# Binder variants against a NifU C-terminal domain protein

The target is the NIF system FeS cluster assembly NifU C-terminal domain-containing protein from Pseudonocardia.

Target sequence: MEHQNAEVHRAVDDIGSIVRRDGGELDFRTYDPETGELVVAFRKAGNDDCVTCTIDEPMVRAFLEEAVRAQGVELASLRIQTPAG

Starting minibinder: NLPKKFSRKFFRKVARKHPSKPVIGVMLVLAADKKVSKKELRKYIRKVANIFASKKLSFEEKIEAFIDLLEEVVKEHPHLKKDIVEVFNKVAAQ

Predicted complex (target, then binder):
Amino acid sequence: MEHQNAEVHRAVDDIGSIVRRDGGELDFRTYDPETGELVVAFRKAGNDDCVTCTIDEPMVRAFLEEAVRAQGVELASLRIQTPAG
Amino acid sequence: NLPKKFSRKFFRKVARKHPSKPVIGVMLVLAADKKVSKKELRKYIRKVANIFASKKLSFEEKIEAFIDLLEEVVKEHPHLKKDIVEVFNKVAAQ
């Protein structure tokens, strides 16, 4: 139980490194092991000459779900916070 | 002995048992390599996302499409072949 939090953090860090390479940001906010909800903050890469090529929220969702699953954790829900909201 | 060469049969076997770990491992290899441009990284990770978000591909078809993508990566960046094989070797050892 206690190790699920560290495993979820590691998954977010892994995807964060990919997002940062793209020029965006991905930050862990909270993980509730009781509900299985993960909350992250995502800022898409800006000022890019290929807007449709940048990592977007649907891609981050797919990658995080795979990364958390790779750590042996099943999410009940995933909430992605963006600054435009 | 684990294979030291690119092998579709080996990759398929590992991916069936561990559907998520090879995908994440390969994406990290791509993101860490400075010879892969930002534009190329986006191309590859978009293809990964499209494969796994597909509503039309079965699980087995997603594995085959992912391995097809690995072939494309190695064709364009032969220096990554060893790193990609190592991702799968590490996963298989678990």

Every structure and outcome below is computed by a model, so the effects are plausible but have not been measured.

## Contacts along the binder's second and third helices

L41Q changes a leucine on the binder's helix 3 that rests against target R21. Predicted affinity is much lower than for the starting design, which remains the parent. Q41 still touches R21 and adds a hydrogen bond to it, but the backbone of binder V36 loses its own bond to that arginine. Leucine may hold R21 where the binder's backbone can reach it.

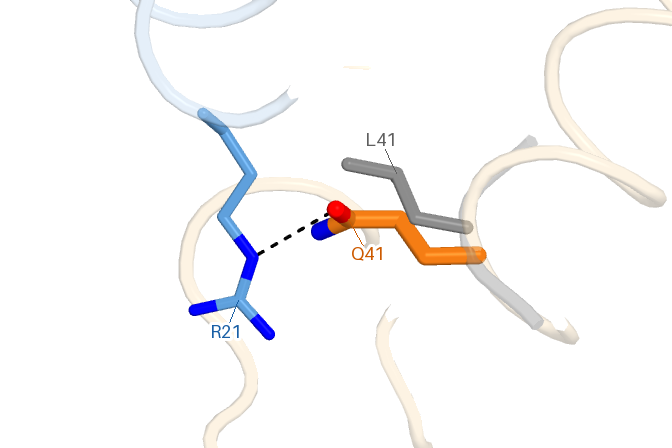
L41Q beside target R21, with the old side chain in gray, the new one in orange and target residues in blue. In every panel, a dashed line is a polar contact in that particular model; a bond that most other predictions lack is treated as absent in the text.

On helix 2, K21F replaces a binder lysine that lies against target A70. Computed binding goes down sharply. F21 keeps that contact, and binder I45 gains one with target I18, so the contacts do not explain the drop.

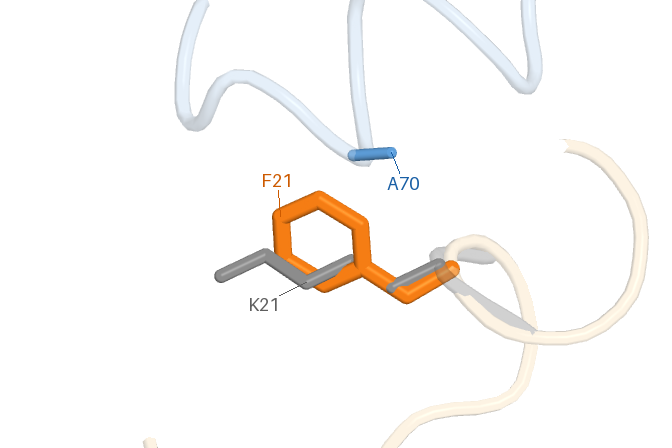
Binder change K21F next to target A70.

R46D alters a helix 3 arginine that hydrogen-bonds to the target backbone at T52 and T54 and touches M59. The result is a large predicted loss. D46 retains only the M59 contact, probably because a short carboxylate can neither reach that target loop nor donate hydrogen bonds to it.

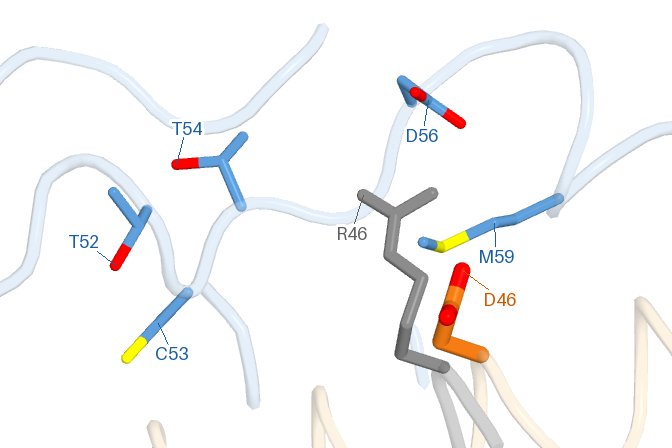
R46D with target T52, T54 and M59.

L28G removes a helix 2 side chain that covers target D14 and I18. This is predicted to impair binding severely, and the binder can no longer be placed reliably on the target. Lost hydrophobic contact and glycine's tendency to loosen helices could both contribute.

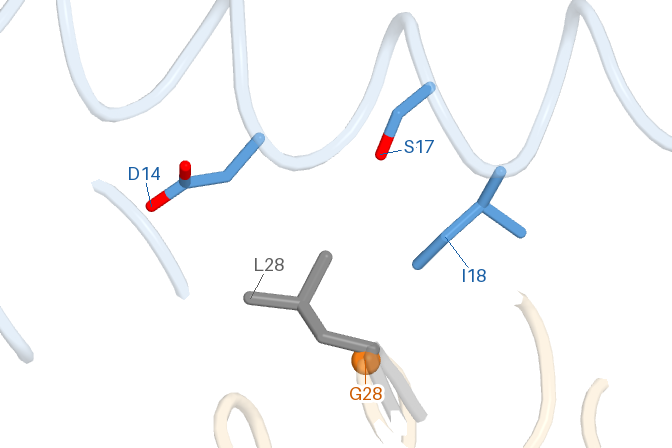
L28G opposite target D14, S17 and I18.

R46Q puts a neutral amide in place of the arginine that bonds to the backbone of target T52 and T54. The variant is inferior to the parent by the score. Q46 touches target M59 but makes neither bond, while binder R42 loses its salt bridge to target D48 and gains a bond to the C53 backbone. Glutamine can donate hydrogen bonds, but apparently lacks the reach or geometry needed here.

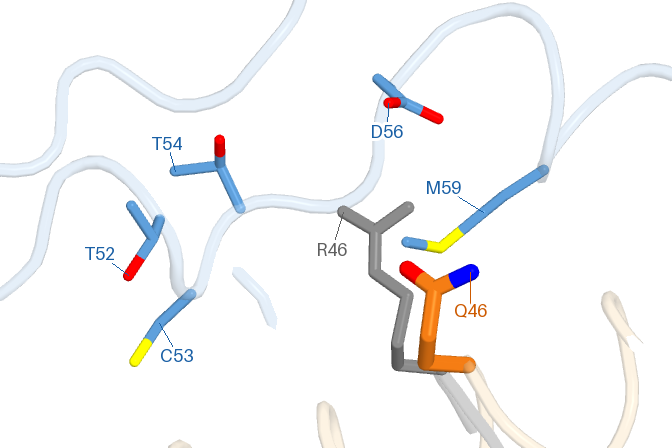
R46Q near target residues T52 to T54 and M59.

M27W enlarges a helix 2 methionine that sits against target I18 and F63. Predicted affinity is far lower. W27 touches the same pair, but binder R46 loses its bond to the target's T54 backbone. The rigid indole may be too bulky for the space that methionine fills.

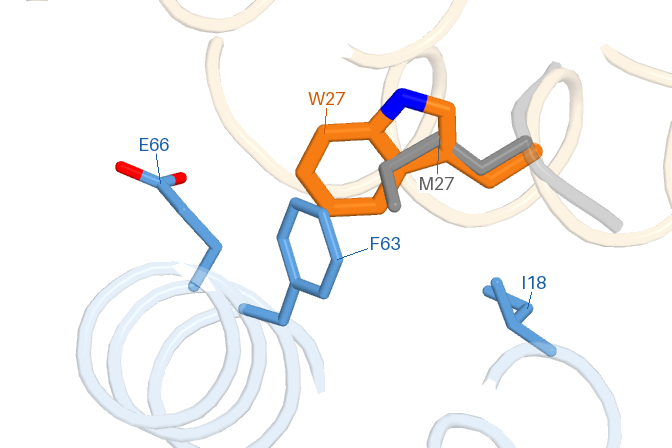
M27W among target I18, F63 and E66.

Further along helix 2, A31Y replaces an alanine that touches target I18 and bonds through its backbone to target R21. Computed binding goes down steeply. Y31 keeps both interactions and also leans on R21, so no missing contact accounts for the result. A large ring may simply be hard to accommodate this close to the target.

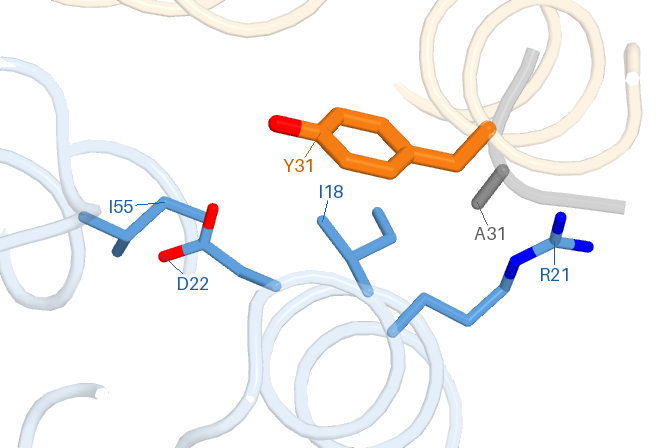
A31Y with target I18, R21, D22 and I55.

I24R introduces a charge on helix 2, where isoleucine meets target E66 and A67. The predicted loss is large, and no dependable bound arrangement emerges. Although arginine could in principle pair with E66, the site probably calls for a compact, nonpolar side chain.

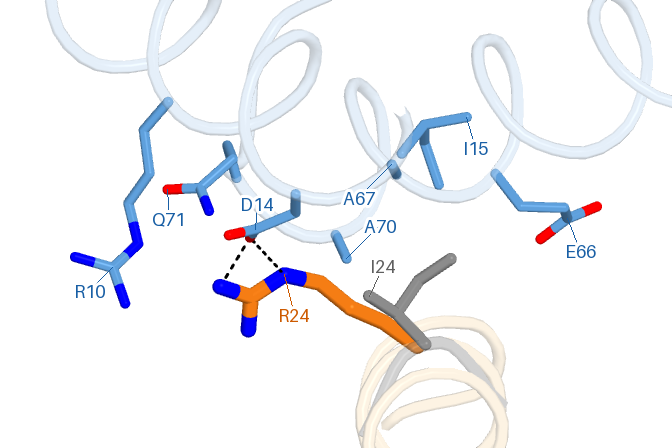
I24R with nearby target residues, including D14, E66, A67 and A70.

## Charged edges and the hydrophobic patch beside them

V36E falls in the binder loop between helices 2 and 3, where the valine's backbone hydrogen-bonds to target R21. By the score, the variant is far inferior. E36 makes no lasting contact with the target, so the backbone bond is gone and no salt bridge replaces it. Valine may support the loop shape that presents this backbone to R21.

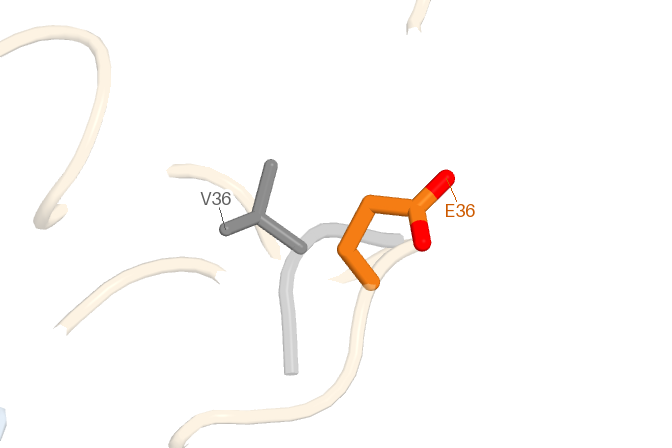
V36E, with the parent laid onto the variant's pose and no target residue near enough to draw.

R46E reverses the charge of the helix 3 arginine that reaches the backbone of target T52 and T54. Predicted affinity is lower. E46 keeps only target M59; binder R42 takes over the bonds to T52 and T54 but gives up its salt bridges to target D22 and D48, and binder K38 pairs with D48. Since glutamate and glutamine fare similarly and aspartate fares worse, the loss of arginine's long reach and hydrogen bonds seems to matter more than charge alone.

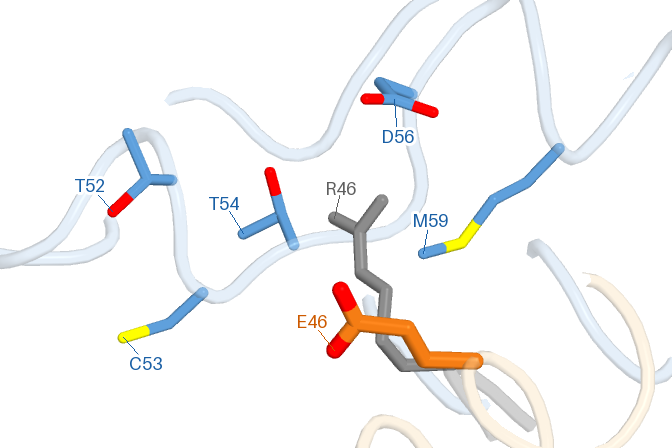
R46E facing target T52, T54, D56 and M59.

A31D places an acid at the alanine that contacts target I18 and R21. The change is predicted to impair binding greatly. D31 forms a salt bridge with R21 but loses the I18 contact and the backbone bond, and binder R42 and R46 lose bonds to the target backbone at D22 and T54, respectively. Together with A31Y, this suggests that a small side chain and a close fit are worth more here than a charge pair.

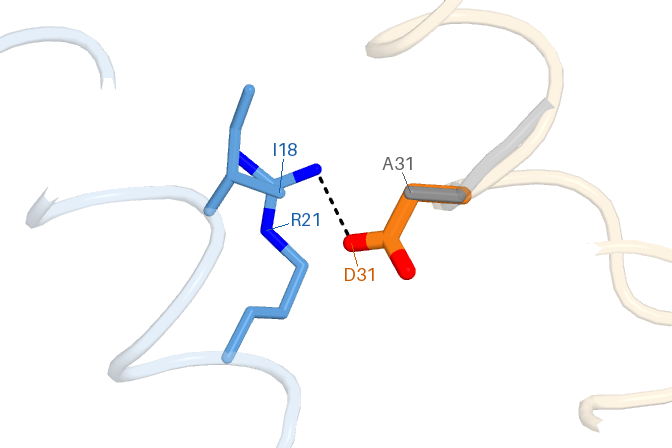
A31D by target I18 and R21, with the parent laid onto the variant's pose.

M27L offers a branched aliphatic side chain in place of the methionine against target I18 and F63. Computed binding is about unchanged, and the parent keeps methionine. L27 preserves both contacts, probably because it is similar in size and character. Binder R46 loses its bond to target T54 here too, so that loss alone is unlikely to explain the tryptophan result.

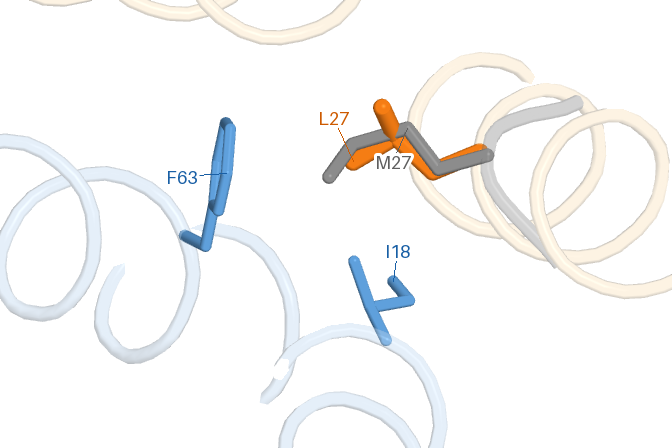
M27L against target I18 and F63.

S20M changes a helix 2 serine that hydrogen-bonds to target E66 and lies close to R69 and A70. Predicted affinity is much lower, and the model is unsure where the binder sits. Methionine cannot reproduce the hydroxyl's bond and may also be too long for this spot.

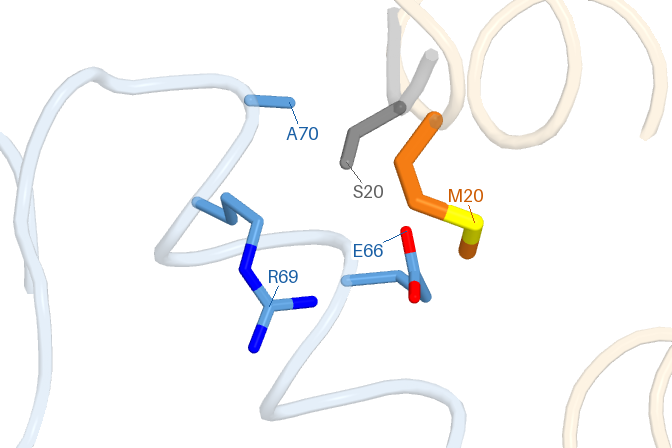
S20M near target E66, R69 and A70, with the variant laid onto the parent's pose.

R42E reverses a helix 3 charge that forms salt bridges with target D22 and D48; the arginine also bonds to the D22 backbone and touches C53 and T54. The variant is roughly level with the parent by the score and is not carried forward. E42 stays against D22, C53 and T54 despite the like charge of D22. Binder K38 now bonds to the D22 backbone and binder I45 meets target I18, which may compensate. The salt bridges appear less important than they look.

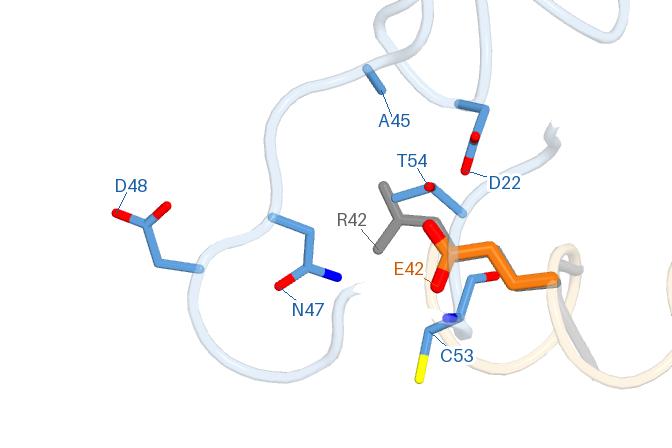
R42E surrounded by target D22, D48, C53 and T54.

## The binder's loop and target R21

L41V shortens the helix 3 leucine that lies along target R21. A large predicted loss follows. V41 only grazes the arginine. Taken with L41Q, this suggests that the position needs both the length and the nonpolar surface of leucine.

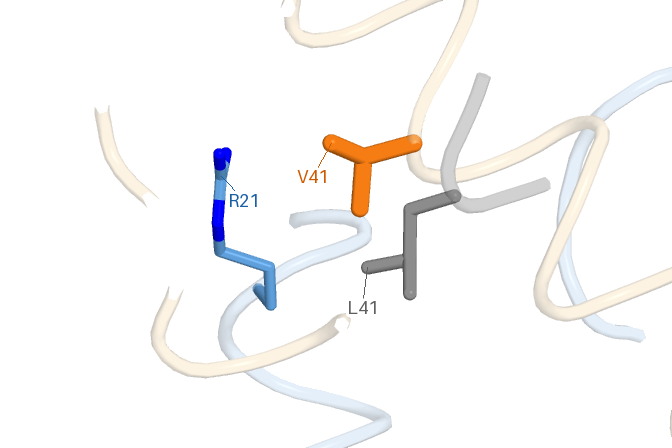
L41V beside target R21.

S37A removes the hydroxyl from a binder loop serine that has only marginal contact with target R21. Predicted affinity is essentially the same, and the parent is retained. A37 is just as peripheral, so the hydroxyl seems to contribute little.

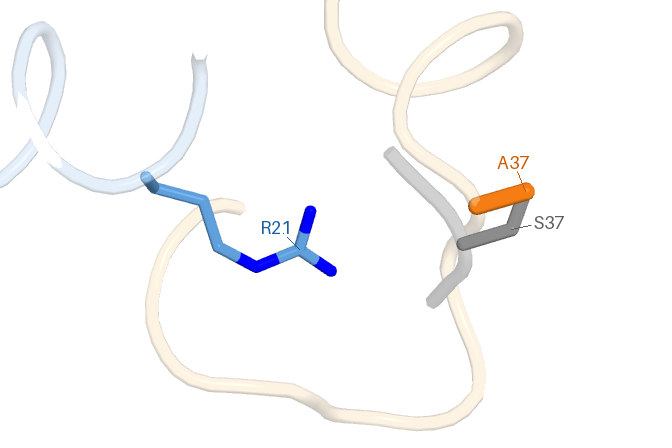
S37A near target R21.

In the same loop, K34P replaces a lysine that has no persistent contact with the target. Computed binding goes up, and this variant becomes the parent. P34 does not engage the target either, so contacts give no explanation. Proline restricts the backbone and might steady the stretch between binder A31 and V36, both of which bond to target R21.

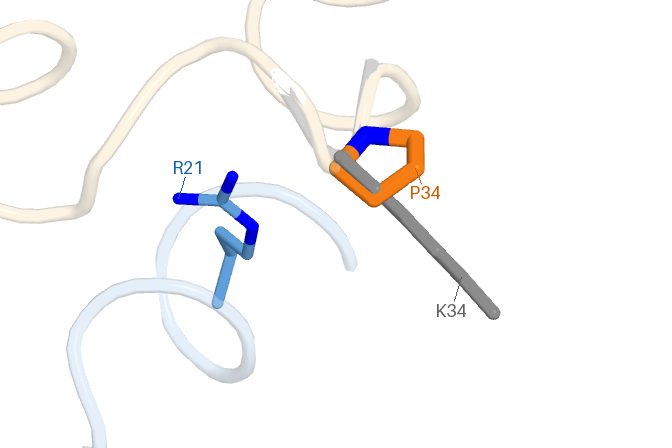
K34P, shown with target R21.

## The surface around target F63

F52L, made on the K34P parent, changes a helix 3 phenylalanine that forms no stable contact with the target. It is predicted to improve binding, and the new parent carries K34P+F52L. L52 settles against target A62, F63 and E66, and binder S20 adds close contact with E66 to its hydrogen bond. The smaller leucine probably fits against this target helix in a way the flat ring cannot.

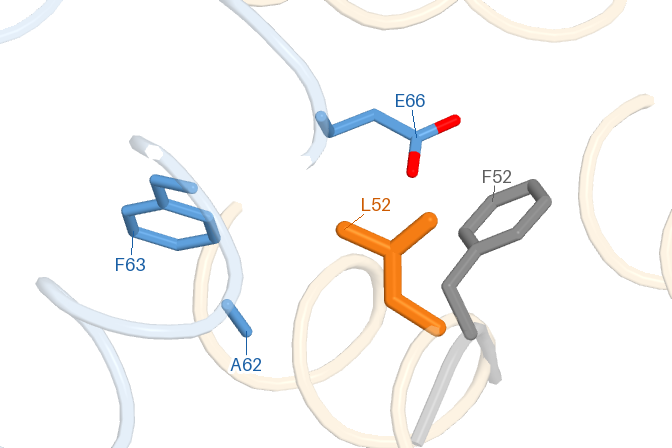
F52L opposite target A62, F63 and E66.

M27W is now made on the K34P+F52L parent, where methionine still touches target I18 and F63. Predicted affinity is far lower, and the change is dropped. W27 keeps both partners and binder R42 gains contact with target D22, so the contacts show no evident cause. With tryptophan costly in both backgrounds and leucine tolerated, excess bulk is the likeliest reason.

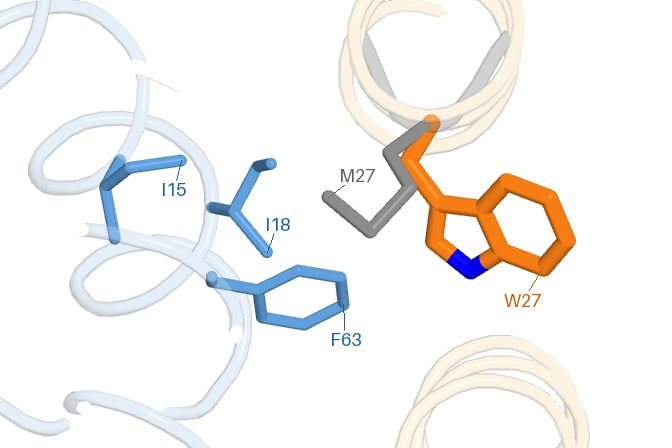
M27W in the K34P+F52L background, with target I15, I18 and F63.

## The whole interface

The best design is K34P+F52L, which is far superior to the start by the score and has a confidently predicted interface.

Its sequence: NLPKKFSRKFFRKVARKHPSKPVIGVMLVLAADPKVSKKELRKYIRKVANILASKKLSFEEKIEAFIDLLEEVVKEHPHLKKDIVEVFNKVAAQ

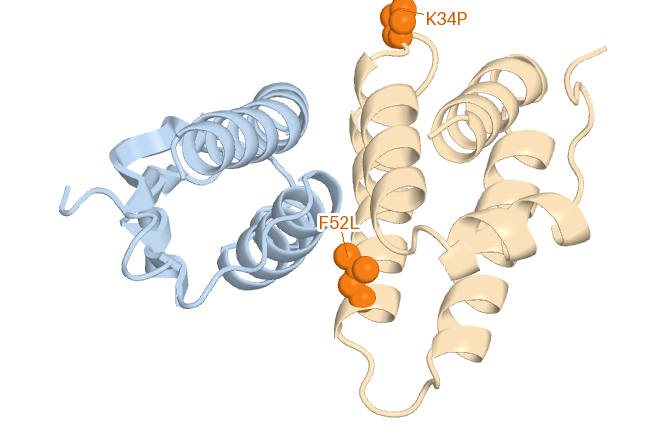
The final complex, with the target in pale blue, the binder in pale orange and the K34P+F52L side chains as orange spheres.

The predictions favor a binder that covers the target's hydrophobic surface around I18, M59, F63 and A67 with medium-sized nonpolar side chains. On the binder, that means isoleucine at 24, methionine or leucine at 27, and leucine at 28 and 52. Binder I45, V48 and A49 complete this surface, although no variant tests them.

Target R21 appears best held by backbone hydrogen bonds from binder A31 and V36, with L41 alongside. Proline is favored at binder position 34, perhaps for the shape it gives the loop. Elsewhere, the predictions favor serine at 20 to bond with target E66, lysine over phenylalanine at binder position 21, and arginine at 46 to reach the target backbone at T52 and T54. Binder positions 37 and 42 each tolerate the one replacement tried.

The binder changes to avoid are large aromatics at 21, 27 or 31, arginine at 24, glycine at 28, methionine at 20, and shorter or polar residues at 41. Acids at 31 or 36 are also disfavored, even with target R21 nearby. In these models, an added salt bridge or hydrogen bond to that arginine does not make up for disturbing the close fit and backbone bonds around it.